Target, a UBC core domain-containing protein from Prymnesiophyceae: MSAAEERLRNERKAWRKDRPDGFIAKPASKSDGTNDLFKWELKIPAKIGSVWAPGLFSATMTFESNYPERPPAVSFHKIDGQVLFHPNIYPNGGVCLSIINPPESSHGYGKGGTWKPDITIKKVLLALQTFLDEPNVNSPAQQEAYRVYVNDRAEYDRRVKGQVALVERSSLAF

Starting binder, an 82-residue minibinder: MTEEEAVRRRIRMYRRQSIRLMKELIANFDKLSPANQERLILLIAKFEYYEKNKGKMSEDDQFDYLDEIAVHLKYILYDLNQ

The predicted pose of the binder on its target:
Amino acid sequence: MSAAEERLRNERKAWRKDRPDGFIAKPASKSDGTNDLFKWELKIPAKIGSVWAPGLFSATMTFESNYPERPPAVSFHKIDGQVLFHPNIYPNGGVCLSIINPPESSHGYGKGGTWKPDITIKKVLLALQTFLDEPNVNSPAQQEAYRVYVNDRAEYDRRVKGQVALVERSSLAF
Amino acid sequence: MTEEEAVRRRIRMYRRQSIRLMKELIANFDKLSPANQERLILLIAKFEYYEKNKGKMSEDDQFDYLDEIAVHLKYILYDLNQ
């Protein structure tokens, strides 16, 4: 059993003991019916009162074999075939967020990320919830979402609310 | 209490919670949106699948499966109460 596998088993146990209400995080199933500890399926609730509410957003979290030395990668699932509309989500769905970027990466103003090995999956999921409401204008990843966010906040909010309506219809795949 | 006993207790708790939520939502079925009516039907089917197959599932998998059912039932209830 690798150190990464041992850490991920411990994270799964810790998550069960202290799961924040409304969040889902669990290992994906492989085609042979076993679990893939290195690929987790997530569902992240919007904060109450958010323009993203009452959305429940699906994402995939993947881990490298040297986890926790390297951060997990997170990708939000598409909504109705479209990438989630957010300034810090890449066109492929990948999340640009400092706590899941290593110190040697470029991230906002040319500074490295803030990943540390003691950061838990719970902390990452809570940060992803906050991330929805708090775009970082210094780390644009999706050009149209960035432009709309910085130039026309009313239009940004309208685009987000449109996606929330679509998310509710498609949230039951499990 | 052992860790294993604690997990089994949480599984029983989530199972009871899912039953209570389903009963309340069924009692208010006509007040649900069409989308949430379809979701409730699917969640009941998922719960029936769990009941039939739990003997073949690890306790970790039972917890994860019931937890997801309960989260979605709570979302339907939240929508009903708006």

The site runs from the target's basic Arg12, Arg16 and Arg19, across Gly22 and the strand residues Ile24, Lys43 and Leu56, to Leu172 and Phe174 at its C terminus. All structures are modeled, and every statement about binding is a prediction drawn from them, not a measurement. Each mutant is compared with the template, the best design so far.

## Leu43Ile

Leu43Ile reduces predicted binding. In binder helix 2, leucine touches the target's Leu172 and Phe174, whereas isoleucine reaches only Phe174. The binder's Leu42 also loses Leu172, suggesting that the branched replacement loosens this hydrophobic cluster.

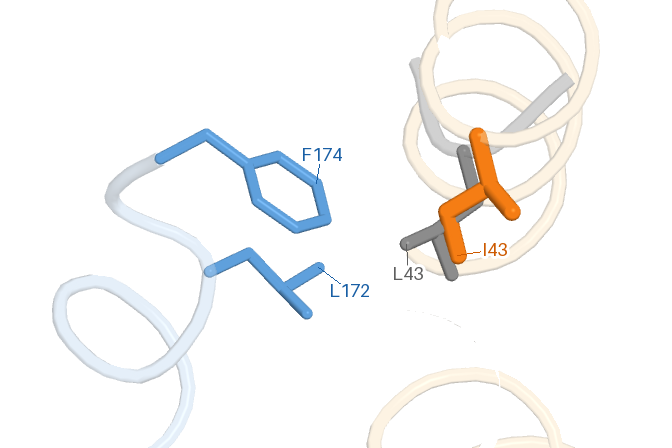
Leu43Ile beside target Leu172 and Phe174, with the old side chain gray, the new orange and target residues blue. Throughout, dashed lines are the polar contacts of just the one model drawn; the text follows the consensus of the predictions, so the two can differ.

## Asp67Gly and His72Asn

Together, Asp67Gly and His72Asn are strongly disfavored by the calculation. In helix 3 of the template, Asp67 pairs with the target's Arg19, and His72 hydrogen-bonds to its Lys43. The mutant cannot be placed reliably. Glycine may weaken the helix, but either substitution could be responsible.

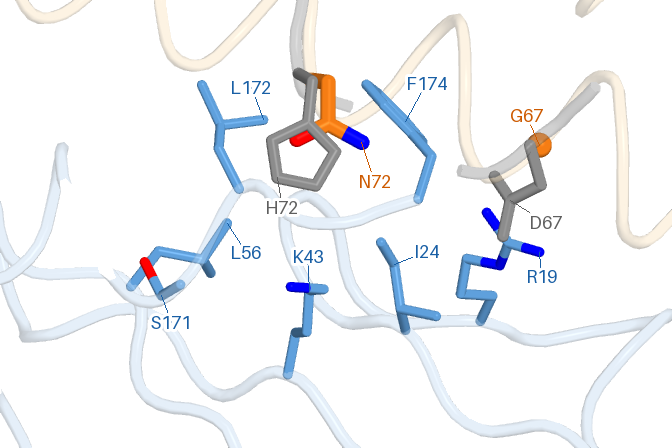
Asp67Gly and His72Asn with target Arg19, Lys43 and Leu172.

## Asp67Glu

The Asp67Glu mutant comes out behind in the prediction. The longer acid keeps the salt bridge to the target's Arg19, so the contacts do not explain the loss.

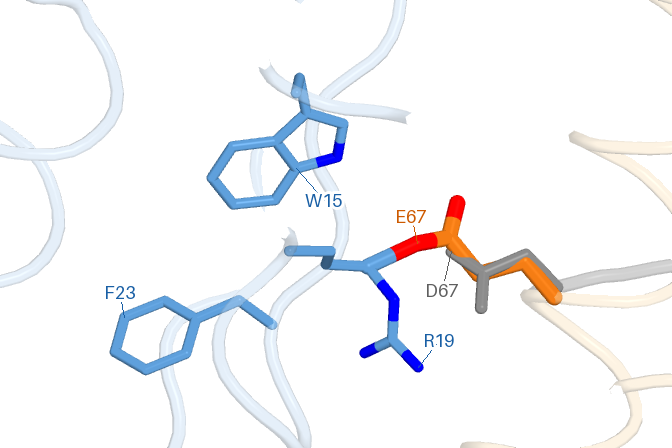
Asp67Glu near target Trp15, Arg19 and Phe23.

## Asp61Asn

With Asp61Asn, predicted binding is essentially unchanged. In helix 3, a hydrogen bond replaces the salt bridge to the target's Arg12, and the bond to its Asn35 persists. The charge appears dispensable.

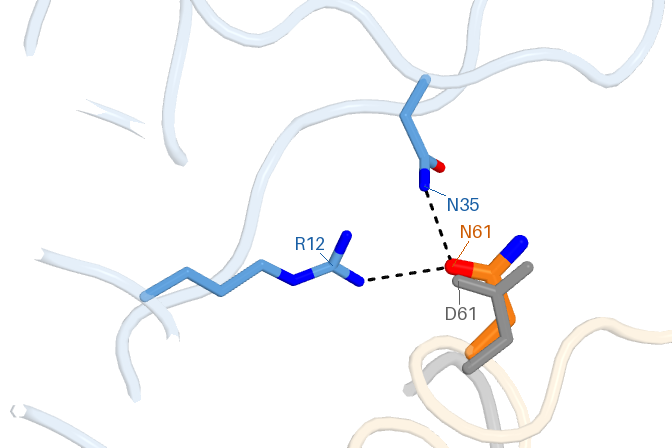
Asp61Asn with target Arg12 and Asn35.

## Arg39Tyr and Asp64Glu

Predicted binding is greatly reduced by Arg39Tyr with Asp64Glu. The template's Arg39, in helix 2, hydrogen-bonds to the target's Glu168 backbone, while Asp64, in helix 3, pairs with its Arg12. The mutant has no dependable binding geometry, leaving the cause unresolved.

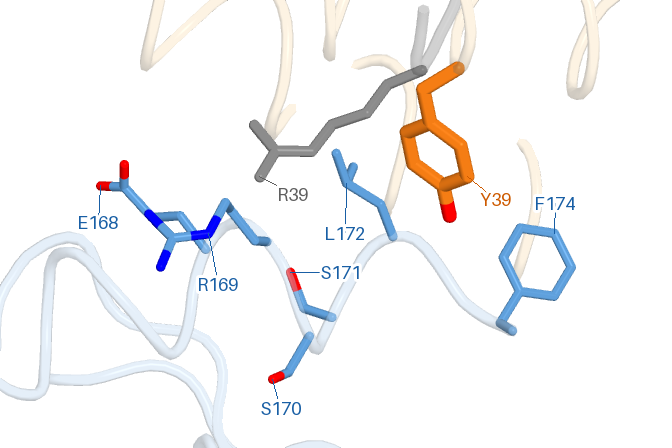
Arg39Tyr beside target Glu168 through Phe174.

## Asp64Asn and Asp67Val

The calculation strongly favors Asp64Asn with Asp67Val, and this mutant becomes the template. The binder shifts, giving up these positions' salt bridges to the target's Arg12 and Arg19. Asn64 now hydrogen-bonds to Arg19 and touches Ile24, while Val67 lies against Gly22 and Ile24. In helix 1, the binder's Arg10 gains a salt bridge to target Asp18. Covering nonpolar surface plausibly outweighs the lost ion pairs, although neither substitution is tested alone.

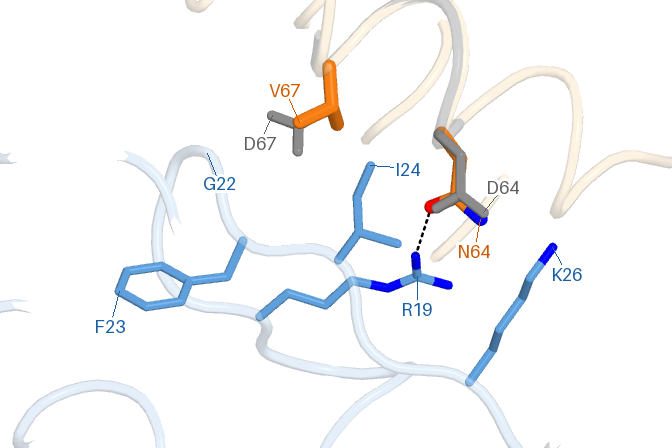
Asp64Asn and Asp67Val with target Arg19, Gly22 and Ile24, the old binder superimposed on the new pose.

## Phe63Tyr and Glu68Ile

Phe63Tyr with Glu68Ile improves predicted binding, and both are carried forward. Either ring at position 63 rests against the target's Arg19. Ile68 forfeits glutamate's salt bridge to target Lys43 but still touches that residue and Ile24, while the binder's Val71 and His72 gain contact with Leu56. A hydrocarbon side chain may suit this strand surface better than an acid, though the credit cannot be divided.

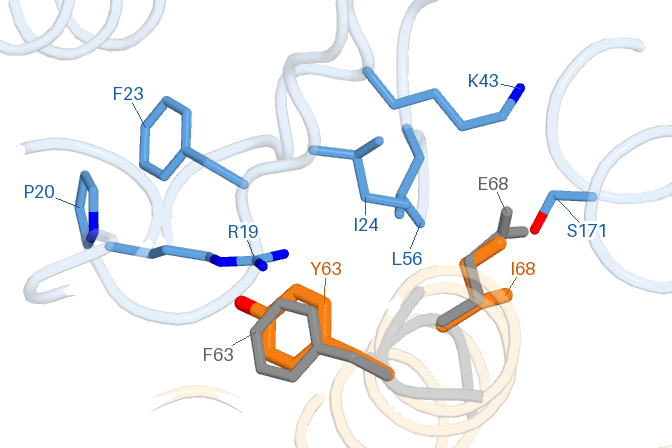
Phe63Tyr and Glu68Ile with target Arg19, Ile24, Lys43 and Leu56.

## Glu3Tyr and Tyr49Leu

The mutant combining Glu3Tyr and Tyr49Leu falls far behind in the prediction. In helix 1, Glu3 pairs with the target's Arg16 and touches Lys13 and Lys17; tyrosine retains only Lys17. In helix 2, Leu49 merely grazes target Phe174, which Tyr49 lies against. Lost charge pairing and lost aromatic contact could both contribute.

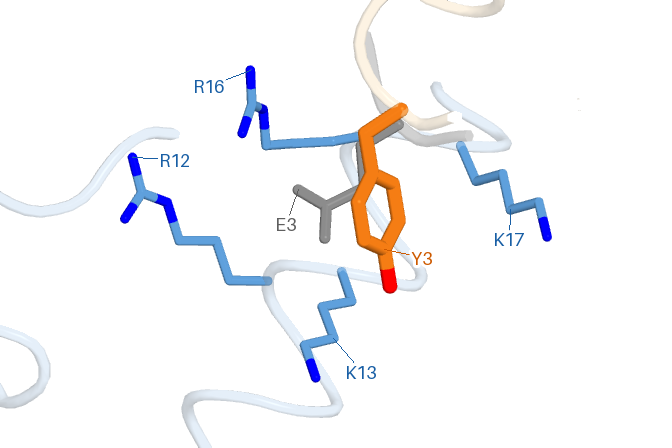
Glu3Tyr facing target Lys13, Arg16 and Lys17.

## Val7Gln and Tyr75Arg

Val7Gln with Tyr75Arg is heavily disfavored by the calculation. In helix 1, Val7's contact with the target's Arg16 gives way to a glutamine hydrogen bond to Arg19. In helix 3, Arg75 keeps tyrosine's contacts with target Ala53 and Pro54, but loses Ile48 and trades a backbone bond with Ala46 for one with Ala53. The new polar bonds apparently do not make up for lost nonpolar contact.

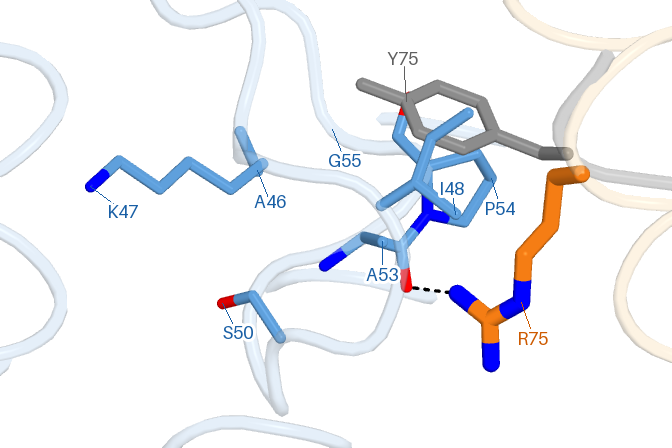
Tyr75Arg among target Ala46, Ile48, Ala53 and Pro54.

## Glu4Gln and Lys46Glu

Predicted binding is sharply reduced when Glu4Gln accompanies Lys46Glu. Gln4, in helix 1, hydrogen-bonds to the target's Arg16, which glutamate hardly reaches. Glu46, in helix 2, still touches target Phe174 but loses lysine's bond to the Ala173 backbone, and the binder's Ala45 and Tyr49 lose Phe174. An acid may be unwelcome near the target's terminal carboxylate, though its effect is not isolated.

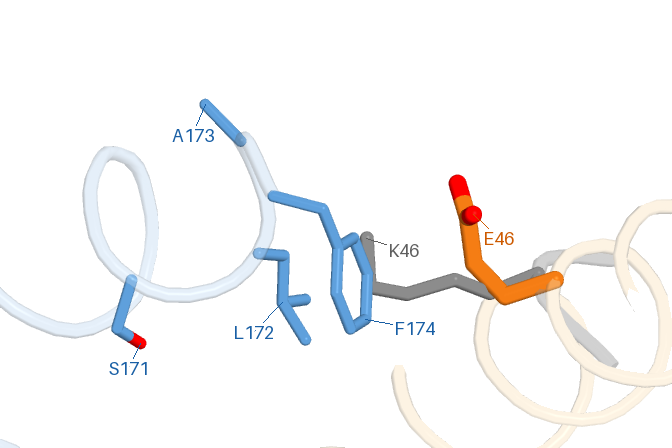
Lys46Glu beside target Ser171 through Phe174.

## Tyr63Leu

Tyr63Leu comes out ahead in the prediction and enters the template. Leucine preserves the contact with the target's Arg19, so a ring seems unnecessary. The smaller side chain may let neighbors settle: the binder's Glu4 pairs with target Arg16, Asn64 hydrogen-bonds to Arg19, and Ile68 takes over contact with Leu56 from Val71 and His72.

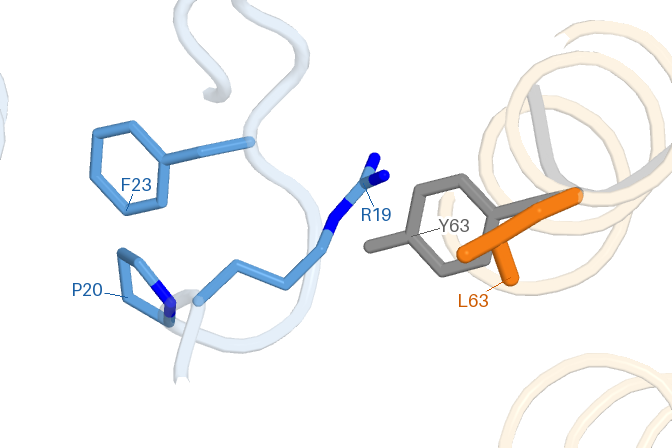
Tyr63Leu with target Arg19, Pro20 and Phe23.

## Ser18Ala and Tyr75Arg

Ser18Ala with Tyr75Arg reduces predicted binding. Position 18, in helix 1, makes no lasting target contact with either side chain. Arg75 again loses the target's Ile48, along with tyrosine's bonds to the Ala46 and Gly55 backbones. This makes Tyr75Arg the likelier cause, as tyrosine offers the loop both a flat ring and a hydroxyl.

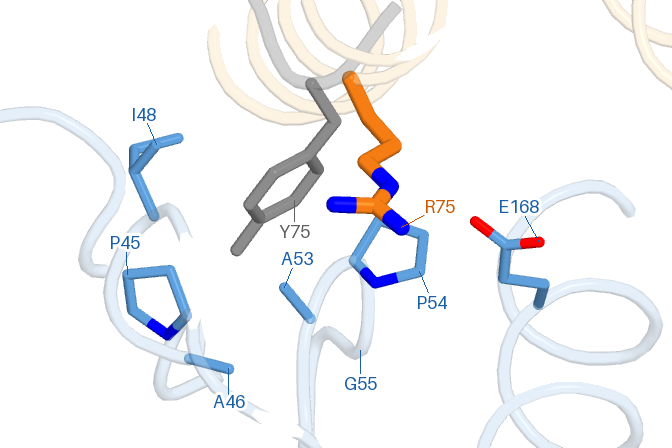
Tyr75Arg with target Ala46, Ile48, Pro54 and Gly55.

## Leu43Ile and Asp60Glu

Leu43Ile paired with Asp60Glu leaves predicted binding about level. On this template, isoleucine retains leucine's contact with the target's Leu172. In helix 3, Glu60 keeps aspartate's salt bridge to target Arg16 and exchanges Arg12 for Arg19. The arginine cluster seems to accept either acid, although opposing effects could cancel.

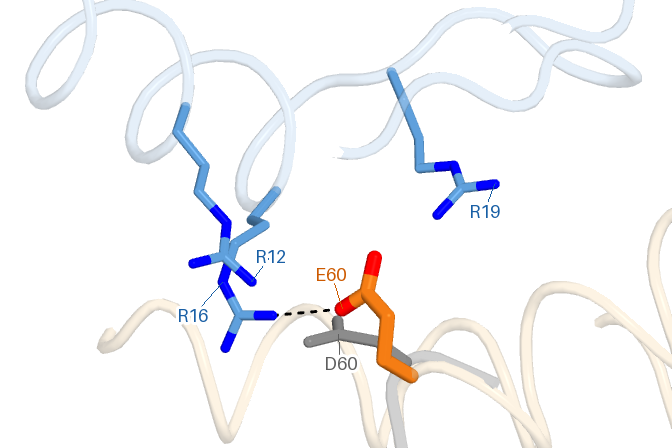
Asp60Glu among target Arg12, Arg16 and Arg19.

## Arg10His

The calculation is largely indifferent to Arg10His. Arginine forms salt bridges with the target's Asp18 and Asp21 and bonds to its Arg19 backbone, whereas histidine only brushes the site. These ion pairs may add little, perhaps because water competes for them.

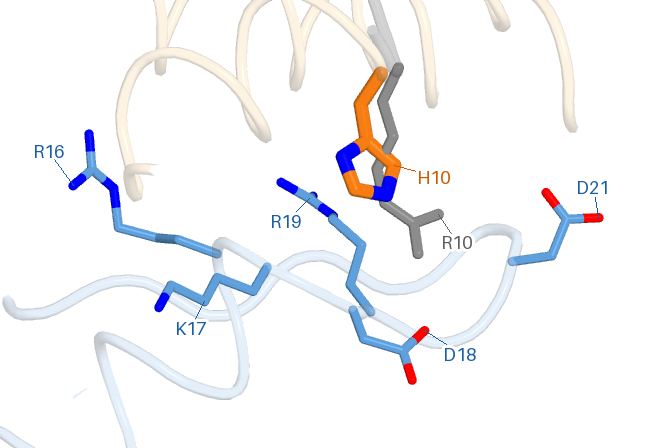
Arg10His near target Asp18, Arg19 and Asp21.

## Arg10Asp

Arg10Asp leaves predicted binding much as it was. Aspartate loses the same salt bridges and scarcely reaches the target's Arg16 and Arg19. New hydrogen bonds from the binder's Met1, Arg9 and Tyr14 may compensate, but the histidine result suggests that position 10 is simply tolerant.

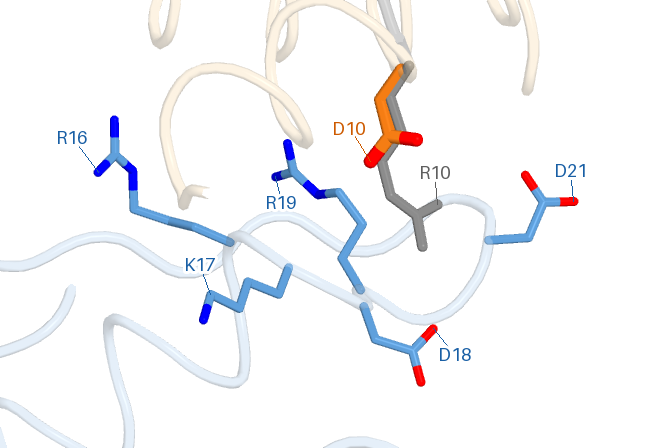
Arg10Asp near target Arg16, Asp18, Arg19 and Asp21.

## Val67Tyr and His72Arg

Val67Tyr with His72Arg is strongly disfavored by the calculation. Tyr67 contacts the target's Arg19 in place of valine's partners, Gly22 and Ile24. Arg72 keeps histidine's bond to target Ser171 and adds one to the Pro54 backbone, but loses Leu172, as do the binder's Arg39 and Leu43. One or both longer side chains may prevent a close fit.

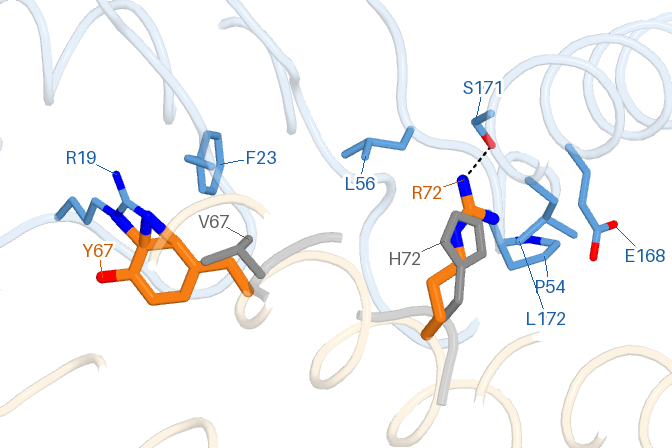
Val67Tyr and His72Arg with target Arg19, Pro54, Ser171 and Leu172.

## The resulting interface

The best design carries Phe63Leu, Asp64Asn, Asp67Val and Glu68Ile, all in helix 3. Its interface is modeled with confidence, and its predicted binding is greatly improved over the start.

Final binder: MTEEEAVRRRIRMYRRQSIRLMKELIANFDKLSPANQERLILLIAKFEYYEKNKGKMSEDDQLNYLVIIAVHLKYILYDLNQ

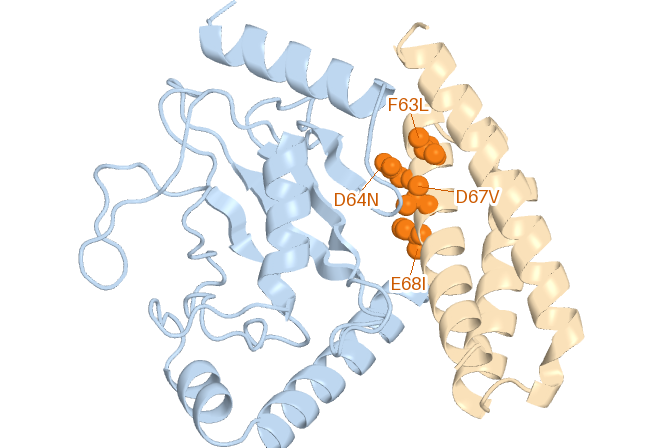
The final complex, with the target pale blue, the binder pale orange and side chains that differ from the start as orange spheres.

The predictions favor an uncharged center on binder helix 3: Leu63 and Asn64 against the target's Arg19, and compact hydrophobic Val67 and Ile68 over its Gly22, Ile24 and Leu56. Around this center, they support keeping the binder's Tyr75 at the target's Ile48 loop, His72, Lys46 and Tyr49 at its C terminus, and acids at positions 3 and 60 facing its Arg16. These preferences come mostly from paired substitutions and are correspondingly tentative.

Binder position 10 tolerates varied side chains, as position 61 tolerates asparagine in the starting pose. The mutants disfavored by the calculation caution against glycine, glutamate or tyrosine at 67, asparagine or arginine at 72, arginine at 75 and an acid at 46. Overall, the predictions favor close nonpolar contact at the center of this site over retaining every salt bridge.